Interface edits in a minibinder against a Streptomyces cyclase

The starting design is a minibinder of 74 residues in three helices. It lays its third helix across strands, loops and a helix of the target, a cyclase from an unclassified Streptomyces, with the other two helices touching on either side. All structures here are predicted, and every effect on binding is a computational judgment from a model's scoring of the interface, not a measurement.

Target sequence: MDASTDDAATYHITIDAPPAHVLAVLRDLAAYPDWQDDISAVRLLRRDGRGLPVRAQLTVTSMGMKSTLTLALEHDERTMRWTLLEGDLLSRNDAEYTVGARDGGGTELTLRQELSLRWQMPQSVTKHLIGRKVATTMDAVKRRAEETAPARRDEQRR

Starting design: KKYVKIIKKLVDDIIESIASGDSGVEETIKSIPKAMKMYPKFKEELKKNGDDDELEELKELAKILFEIAIFLSD

Here is the predicted structure of the unmutated complex.
Amino acid sequence: MDASTDDAATYHITIDAPPAHVLAVLRDLAAYPDWQDDISAVRLLRRDGRGLPVRAQLTVTSMGMKSTLTLALEHDERTMRWTLLEGDLLSRNDAEYTVGARDGGGTELTLRQELSLRWQMPQSVTKHLIGRKVATTMDAVKRRAEETAPARRDEQRR
Amino acid sequence: KKYVKIIKKLVDDIIESIASGDSGVEETIKSIPKAMKMYPKFKEELKKNGDDDELEELKELAKILFEIAIFLSD
């Protein structure tokens, strides 16, 4: 996680995979239970004309307890964003992933996120929990994208 | 209100550990399964005894603990 952002709600990482592939990993919500340990199910409720998810219900599970949240999603050429329609744990879940190409290959993934928890805790604890969860999630995206990336076409040795 | 006191102390200790930094977070992770294991037993005892006020207070603490657990999940 790059800590150089001017806004605590904006995060950056680099991923050694093409931007189109990183974006595809993010958009494949139905696969999230395969690689995000706290997501036990995803139900796609609506797709747009391109087949991209625009409404989804996610079930998060930890230690035998579960909660369901419903997201509305929007997609542009290099972005996926969502807002929270319904959920027990959060009162706000606004997020936007943006992929950008890096010189020399790979992706800069940016997340802009605003979360509000329903249960009050001290602000420093809340910021810590959100930051840790974002770091864990973006690292999981990185691992999934790099593990599933197509073979590079210009390899000299291979 | 002995059950609430037990769970509240664990929740408060977890929150304070998180506030102290990364090493506190690792100790907090170890404490969460203990609290989650205790909650169902305490809930059932309070239902059996008809302790409605303490039961509701325990449920609120459990929601806080669950939210912490989700955000600390790998």
């Amino acid at each position: 996680m790059d800590a150089s952002t001017d806004d605590a709600a904006t995060y950056h990482i680099t991923i050694d995979a093409p931007p189109a592939h990183v974006l595809a990993v993010l958009r494949d919500l139905a696969a999230y239970p395969d690689w995000q340990d706290d997501i036990s199910a995803v139900r796609l409720l609506r797709r747009d004309g391109r087949g991209l998810p625009v409404r989804a219900q996610l079930t998060v599970t930890s230690m035998g307890m579960k909660s369901t949240l419903t997201l509305a999603l929007e997609h542009d050429e290099r972005t996926m964003r969502w807002t929270l329609l319904e959920g027990d744990l959060l009162s706000r879940n606004d997020a936007e992933y943006t992929v950008g190409a890096r010189d020399g290959g790979g992706t800069e993934l940016t997340l802009r996120q605003e979360l509000s928890l329903r249960w009050q805790m001290p602000q420093s604890v809340t910021k810590h929990l959100i930051g840790r969860k974002v770091a864990t999630t973006m690292d999981a995206v990185k691992r999934r994208a790099e593990e599933t990336a197509p073979a590079r076409r210009d390899e000299q040795r291979r | 209100k002995k059950y609430v006191k037990i769970i509240k102390k664990l929740v408060d200790d977890i929150i304070e550990s998180i506030a102290s930094g990364d090493s506190g977070v690792e100790e907090t992770i170890k404490s969460i399964p203990k609290a989650m294991k205790m909650y169902p037993k305490f809930k059932e005892e309070l239902k059996k005894n008809g302790d409605d006020d303490e039961l509701e207070e325990l449920k609120e603490l459990a929601k806080i603990l669950f939210e912490i657990a989700i955000f600390l999940s790998d």

In the binder's third helix, F66 and I70 cover the target's strands near S62, and F71 sits among the target's L90, L115, L117, L129 and I130. The first helix meets the target around V125, and the second at M63 and M65. Each mutant is compared with the parent sequence, the best design up to that point. Edited residues always belong to the binder, and those they touch to the target.

The first mutant is A19→E/V25→I/I32→D. A19 grazes the target's V125, V25 grazes H128 and R132, and I32 rests on M63. The edits are predicted to weaken binding greatly, and no reliable pose emerges. Placing carboxylates beside valine and methionine may be costly.

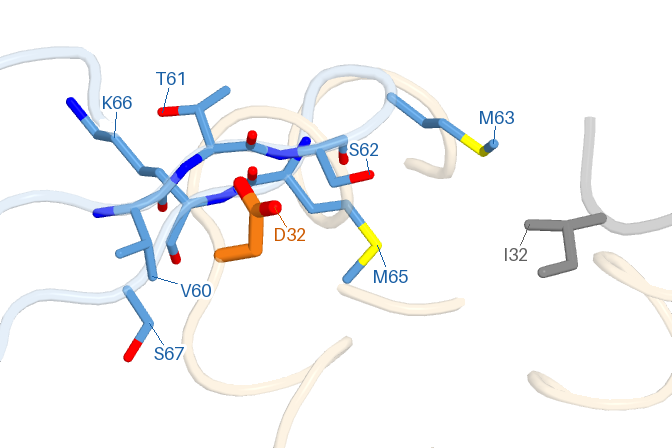
I32→D, laid onto the parent's pose near the target's S62, M63 and M65, with the old side chain gray, the new one orange and target residues blue. Dashes in these pictures mark polar contacts in a single prediction; the text counts only contacts that most of the models share.

F66→D/F71→L replaces two rings in the third helix. F66 lies against the target's S62, M65, K66, S67 and L89, and F71 occupies the leucine-rich pocket. This mutant is far inferior by the score and has no dependable placement. Aspartate probably cannot supply the nonpolar surface needed at 66, while leucine may underfill the pocket.

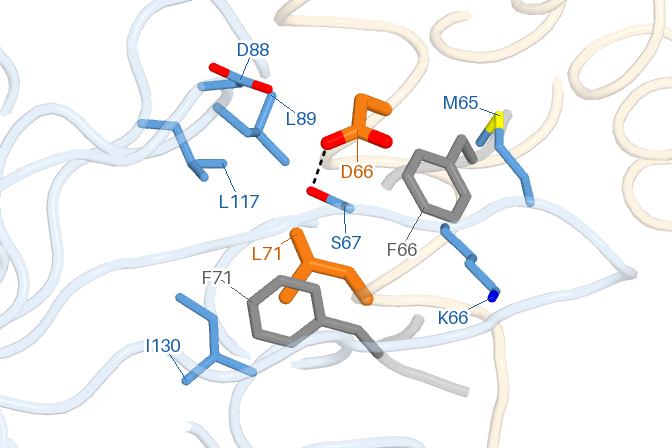
F71→L and F66→D with the target's M65, L89, L117 and I130.

In V25→A/K63→N/I68→Q, V25 is peripheral, K63 leans on the target's W119, and I68 contacts M121 and L129. Binding is predicted to diminish sharply, and the pose is uncertain. The amides may cover these hydrophobic residues less well than isoleucine and the long stem of lysine.

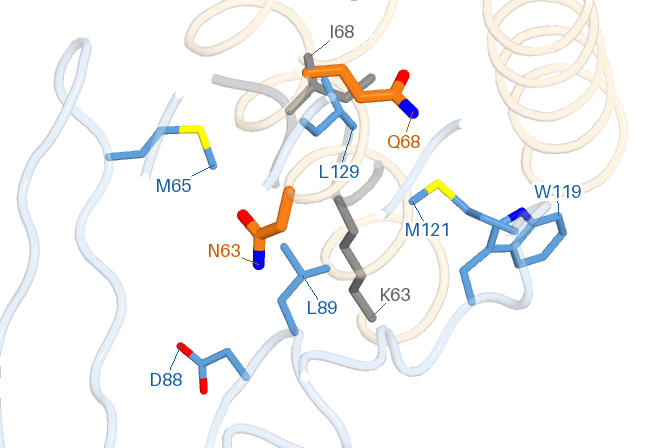
I68→Q and K63→N near the target's W119, M121 and L129.

E26→K/E67→H changes E26, which has no persistent contact, and E67, which lies against the target's L89, L117 and W119. The result is inferior by the score. Without a trustworthy pose, a poor fit of the polar ring at 67 cannot be separated from the charge reversal at 26.

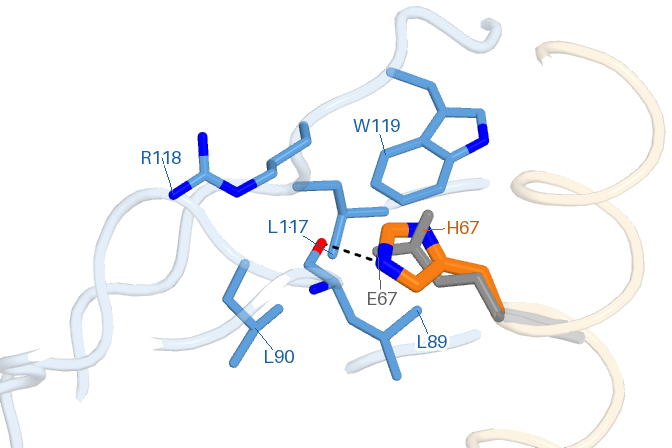
E67→H beside the target's L89, L117 and W119.

I15→L/P33→M/I70→E spans all three helices. I15 touches the target's M121, P122 and V125, P33 touches M63, and I70 covers V60, T61 and S62. A large weakening of binding is predicted, with the binder's position unresolved. One suspect is glutamate at 70, which would bring charge against the target's V60 and near its D38.

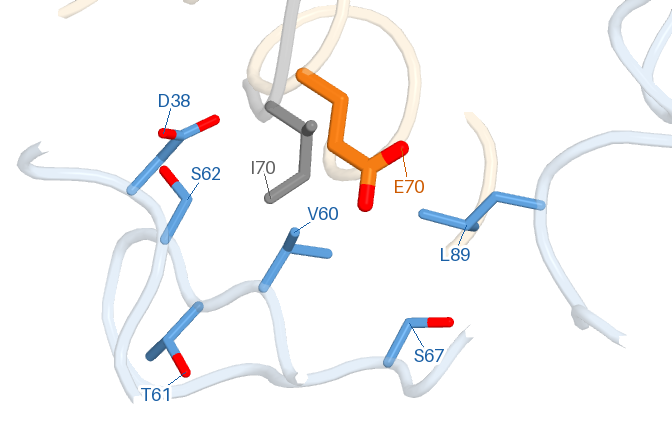
I70→E, laid onto the parent's pose, with the target's D38, V60, T61 and S62.

E60→Y/F71→Y puts tyrosines where E60 meets the target's W119 and F71 enters the pocket. The pair is predicted to diminish binding and yields no reliable pose. A hydroxyl at 71 may lack a partner among the aliphatic side chains, though the added bulk at 60 could also matter.

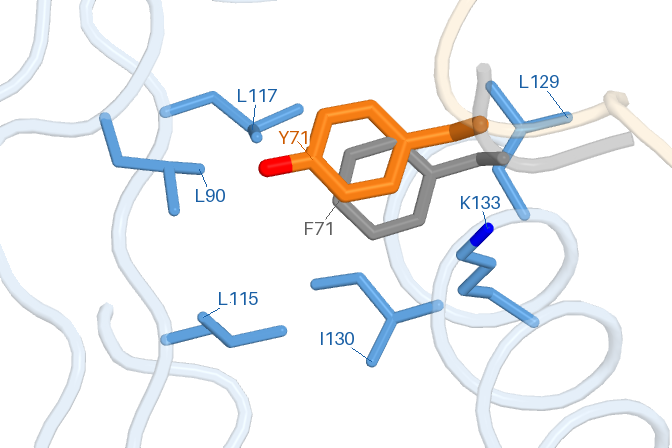
F71→Y among the target's L90, L115, L117, L129 and I130.

I18→W/M36→Q alters I18, which rests on the target's V125 and H128, and M36, which rests on M65. By the score it is much inferior, and the model cannot place it with confidence. Tryptophan may crowd the target's helix, and glutamine gives up a nonpolar pairing of methionines.

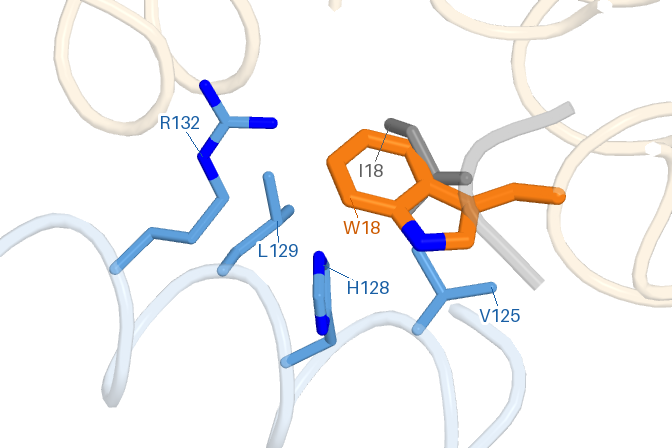
I18→W beside the target's V125, H128, L129 and R132.

A19→L/D74→F enlarges two marginal residues, A19 near the target's V125 and the terminal D74, which brushes D37, D38 and T136. Predicted binding weakens greatly, and no convincing pose remains. The parent's light contacts do not explain so large a loss.

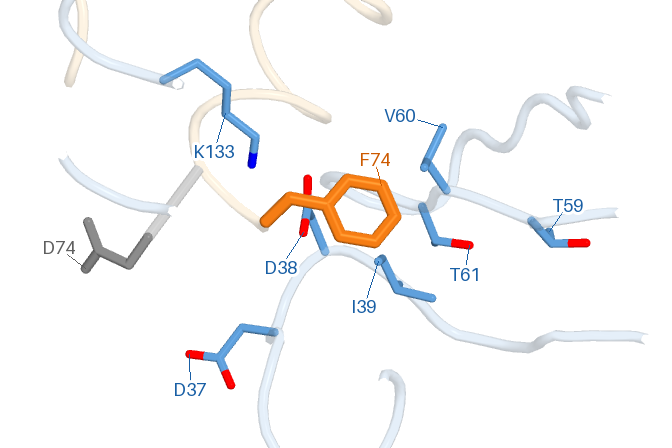
D74→F, laid onto the parent's pose, near the target's D37, D38 and K133.

I32→L/P33→S/F66→Y changes both residues resting on the target's M63, along with the ring between M65 and L89. This mutant is inferior by the score, its placement uncertain. A larger, more polar ring may suit position 66 poorly, but the second-helix edits could equally be responsible.

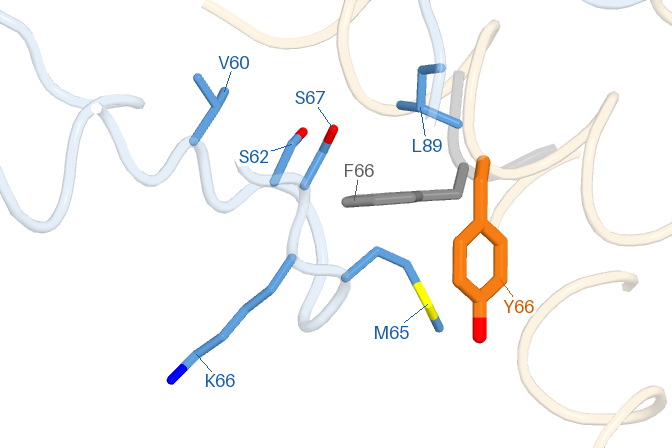
F66→Y with the target's S62, M65, S67 and L89.

A19→I/M36→L edits the alanine near the target's V125 and the methionine on M65. It is predicted to weaken binding and lacks a dependable pose. Both new residues are hydrophobic, so shape is a likelier cause than polarity: branched side chains may fit less easily than small alanine and flexible methionine.

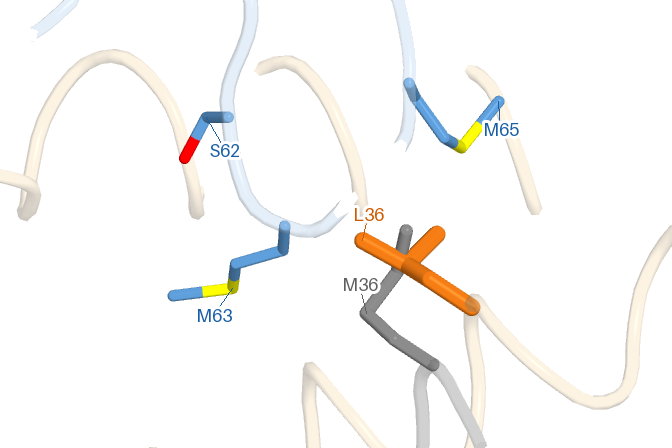
M36→L near the target's S62, M63 and M65.

I18→F/E26→D/L72→F alters I18 on the target's V125 and H128, the noncontacting E26, and L72 on L129 and R132. Binding is predicted to diminish greatly, again without a credible pose. Both rings would face the same target helix, which may leave too little room, consistent with the mutant carrying tryptophan at 18.

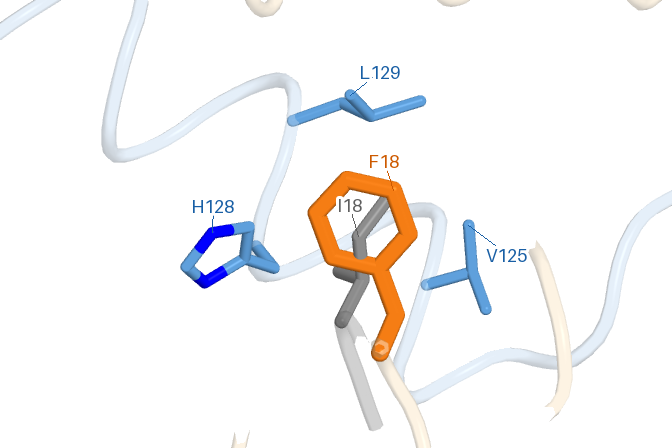
I18→F beside the target's V125, H128 and L129.

P40→R/E60→D replaces P40, which makes no lasting contact, and shortens E60 beside the target's W119. This mutant is far superior by the score and becomes the parent sequence. R40 grazes the target's M63, and D60 stays against W119. The binder's S73 gains a hydrogen bond to the target's K133, while L72 loses its packing on R132. These modest changes hardly explain the gain. Removing a proline may steady the second helix, but neither edit is tested alone.

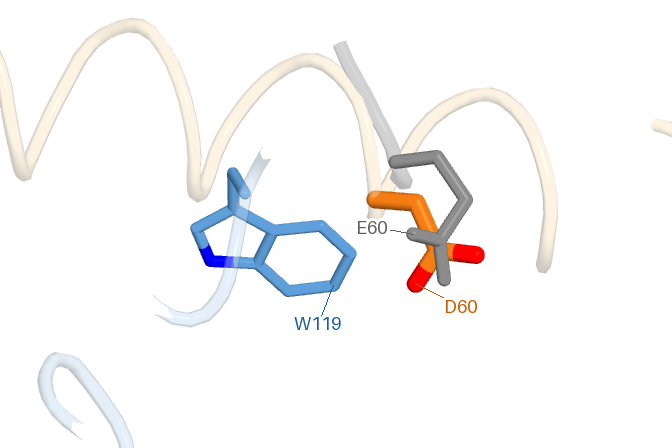
E60→D beside the target's W119.

A19→L/I68→L/F71→Y is made on this new parent, where A19 skims the target's V125, I68 touches M121 and L129, and F71 fills the pocket. It is predicted to weaken binding greatly and is not kept. L19 now presses on V125, but L68 loses L129, and Y71 loses L90, L115 and I130. The binder's I15, I18 and V25 also lose contacts along the target's helix, and new hydrogen bonds to the target's R118 backbone and R132 do not compensate. Tyrosine seems to seat less fully in the pocket, and extra bulk at 19 may displace its neighbours, in keeping with the earlier mutants at both positions.

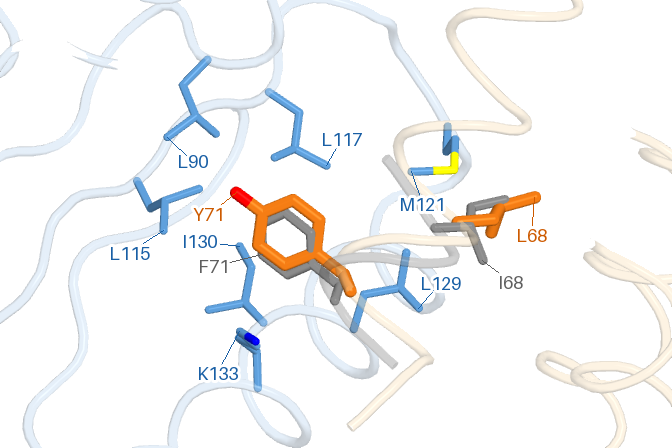
F71→Y and I68→L with the target's L90, L115, M121, L129 and I130.

E67→L/A69→S changes E67, now lying on the target's L89 and L117, and A69, which lightly touches S62 and M63. The edits are predicted to boost binding, and both enter the parent sequence. L67 reaches W119 as well as the leucines, and S69 hydrogen-bonds to S62 while resting on M63. The binder also gains hydrogen bonds from D60 to the target's W119 and from the L72 backbone to R132, plus a salt bridge from K63 to D88. Its I18 leaves L129, and the S73 hydrogen bond disappears. Leucine plausibly suits this hydrophobic patch better than glutamate or histidine, although serine may share the credit.

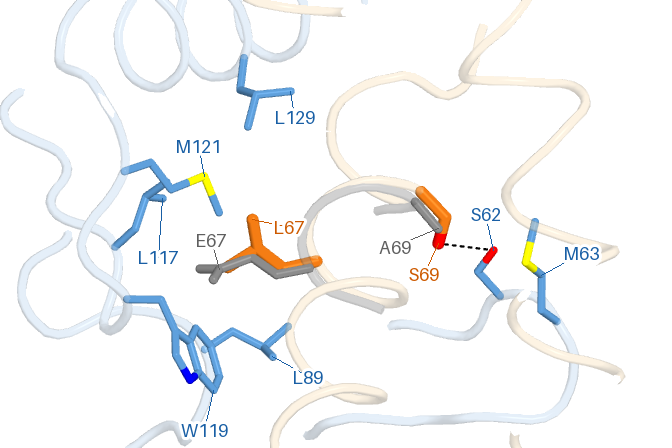
E67→L and A69→S with the target's S62, M63, L89, L117 and W119.

In A62→L/L72→I, A62 touches the target's M65, and L72 lies on L129 and R132, bonding to the latter through its backbone. The mutant is inferior by the score, so the parent sequence stands. Both new residues keep those contacts, but the binder's D60 loses its hydrogen bond and packing with the target's W119. The larger residue at 62 may shift that end of the helix.

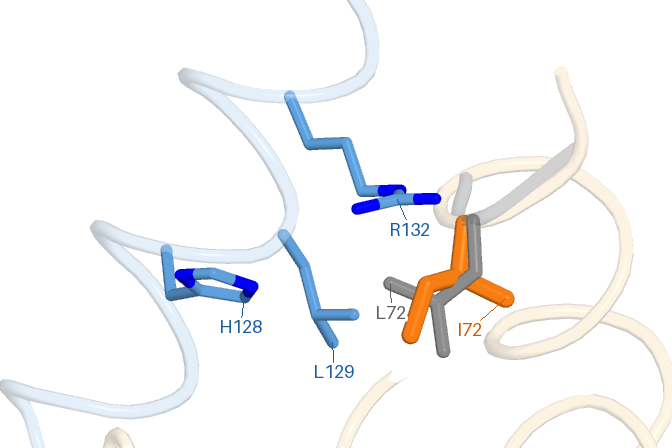
L72→I beside the target's H128, L129 and R132.

P33→A/I64→L/F66→L edits P33 on the target's M63, I64 on W119, and F66, which spans the strands from V60 to S67 and reaches L89. Binding is predicted to strengthen, and all three edits are retained. A33 keeps M63, L64 adds M121, and L66 releases V60 and T61 while holding the rest. New packing joins the binder's Y39, K63 and I70 to the target's M65, D88 and D38, respectively. The binder's I18 and V25 leave H128, and I68 leaves M121. Position 66 apparently needs no ring, since leucine is tolerated where mutants with aspartate or tyrosine fare poorly. Alanine and leucine also favor helices, which may contribute.

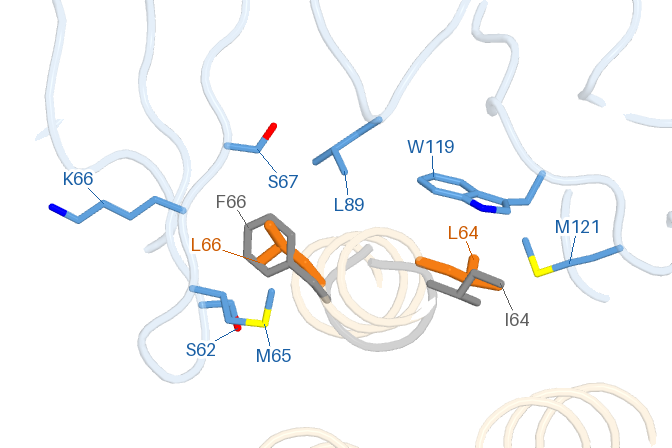
F66→L and I64→L with the target's M65, L89, W119 and M121.

The best design overall therefore carries P33→A/P40→R/E60→D/I64→L/F66→L/E67→L/A69→S. It is far superior to the start by the score, and its interface is predicted with confidence.

Final design: KKYVKIIKKLVDDIIESIASGDSGVEETIKSIAKAMKMYRKFKEELKKNGDDDELEELKDLAKLLLLISIFLSD

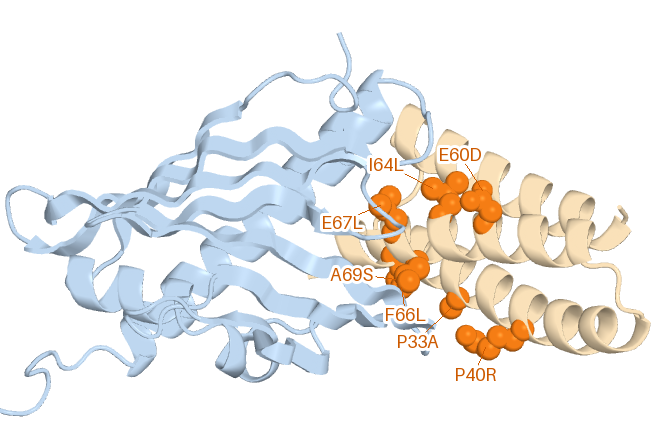
The final complex, with the target pale blue, the binder pale orange and side chains that differ from the start as orange spheres.

Because every mutant combines edits, the preferences at single positions remain inferences. The predictions favor a hydrophobic face on the binder's third helix: phenylalanine at 71 against the target's L115, L117, L129 and I130, leucines at 64, 66 and 67 over its M65, L89, W119 and M121, and aliphatic residues at 68, 70 and 72. Around this face they favor polar groups with specific partners, namely the binder's D60 with the target's W119, K63 with D88, S69 with S62, and R40 with the M63 backbone. On the flanks, they favor keeping the binder's I15 and I18 against the target's V125, and I32 and M36 against its methionines, with the prolines at 33 and 40 replaced. They disfavor charge at binder positions 32, 66 and 70, tyrosine or leucine at 71, aromatic rings at 18, and larger side chains in place of the alanine at 19.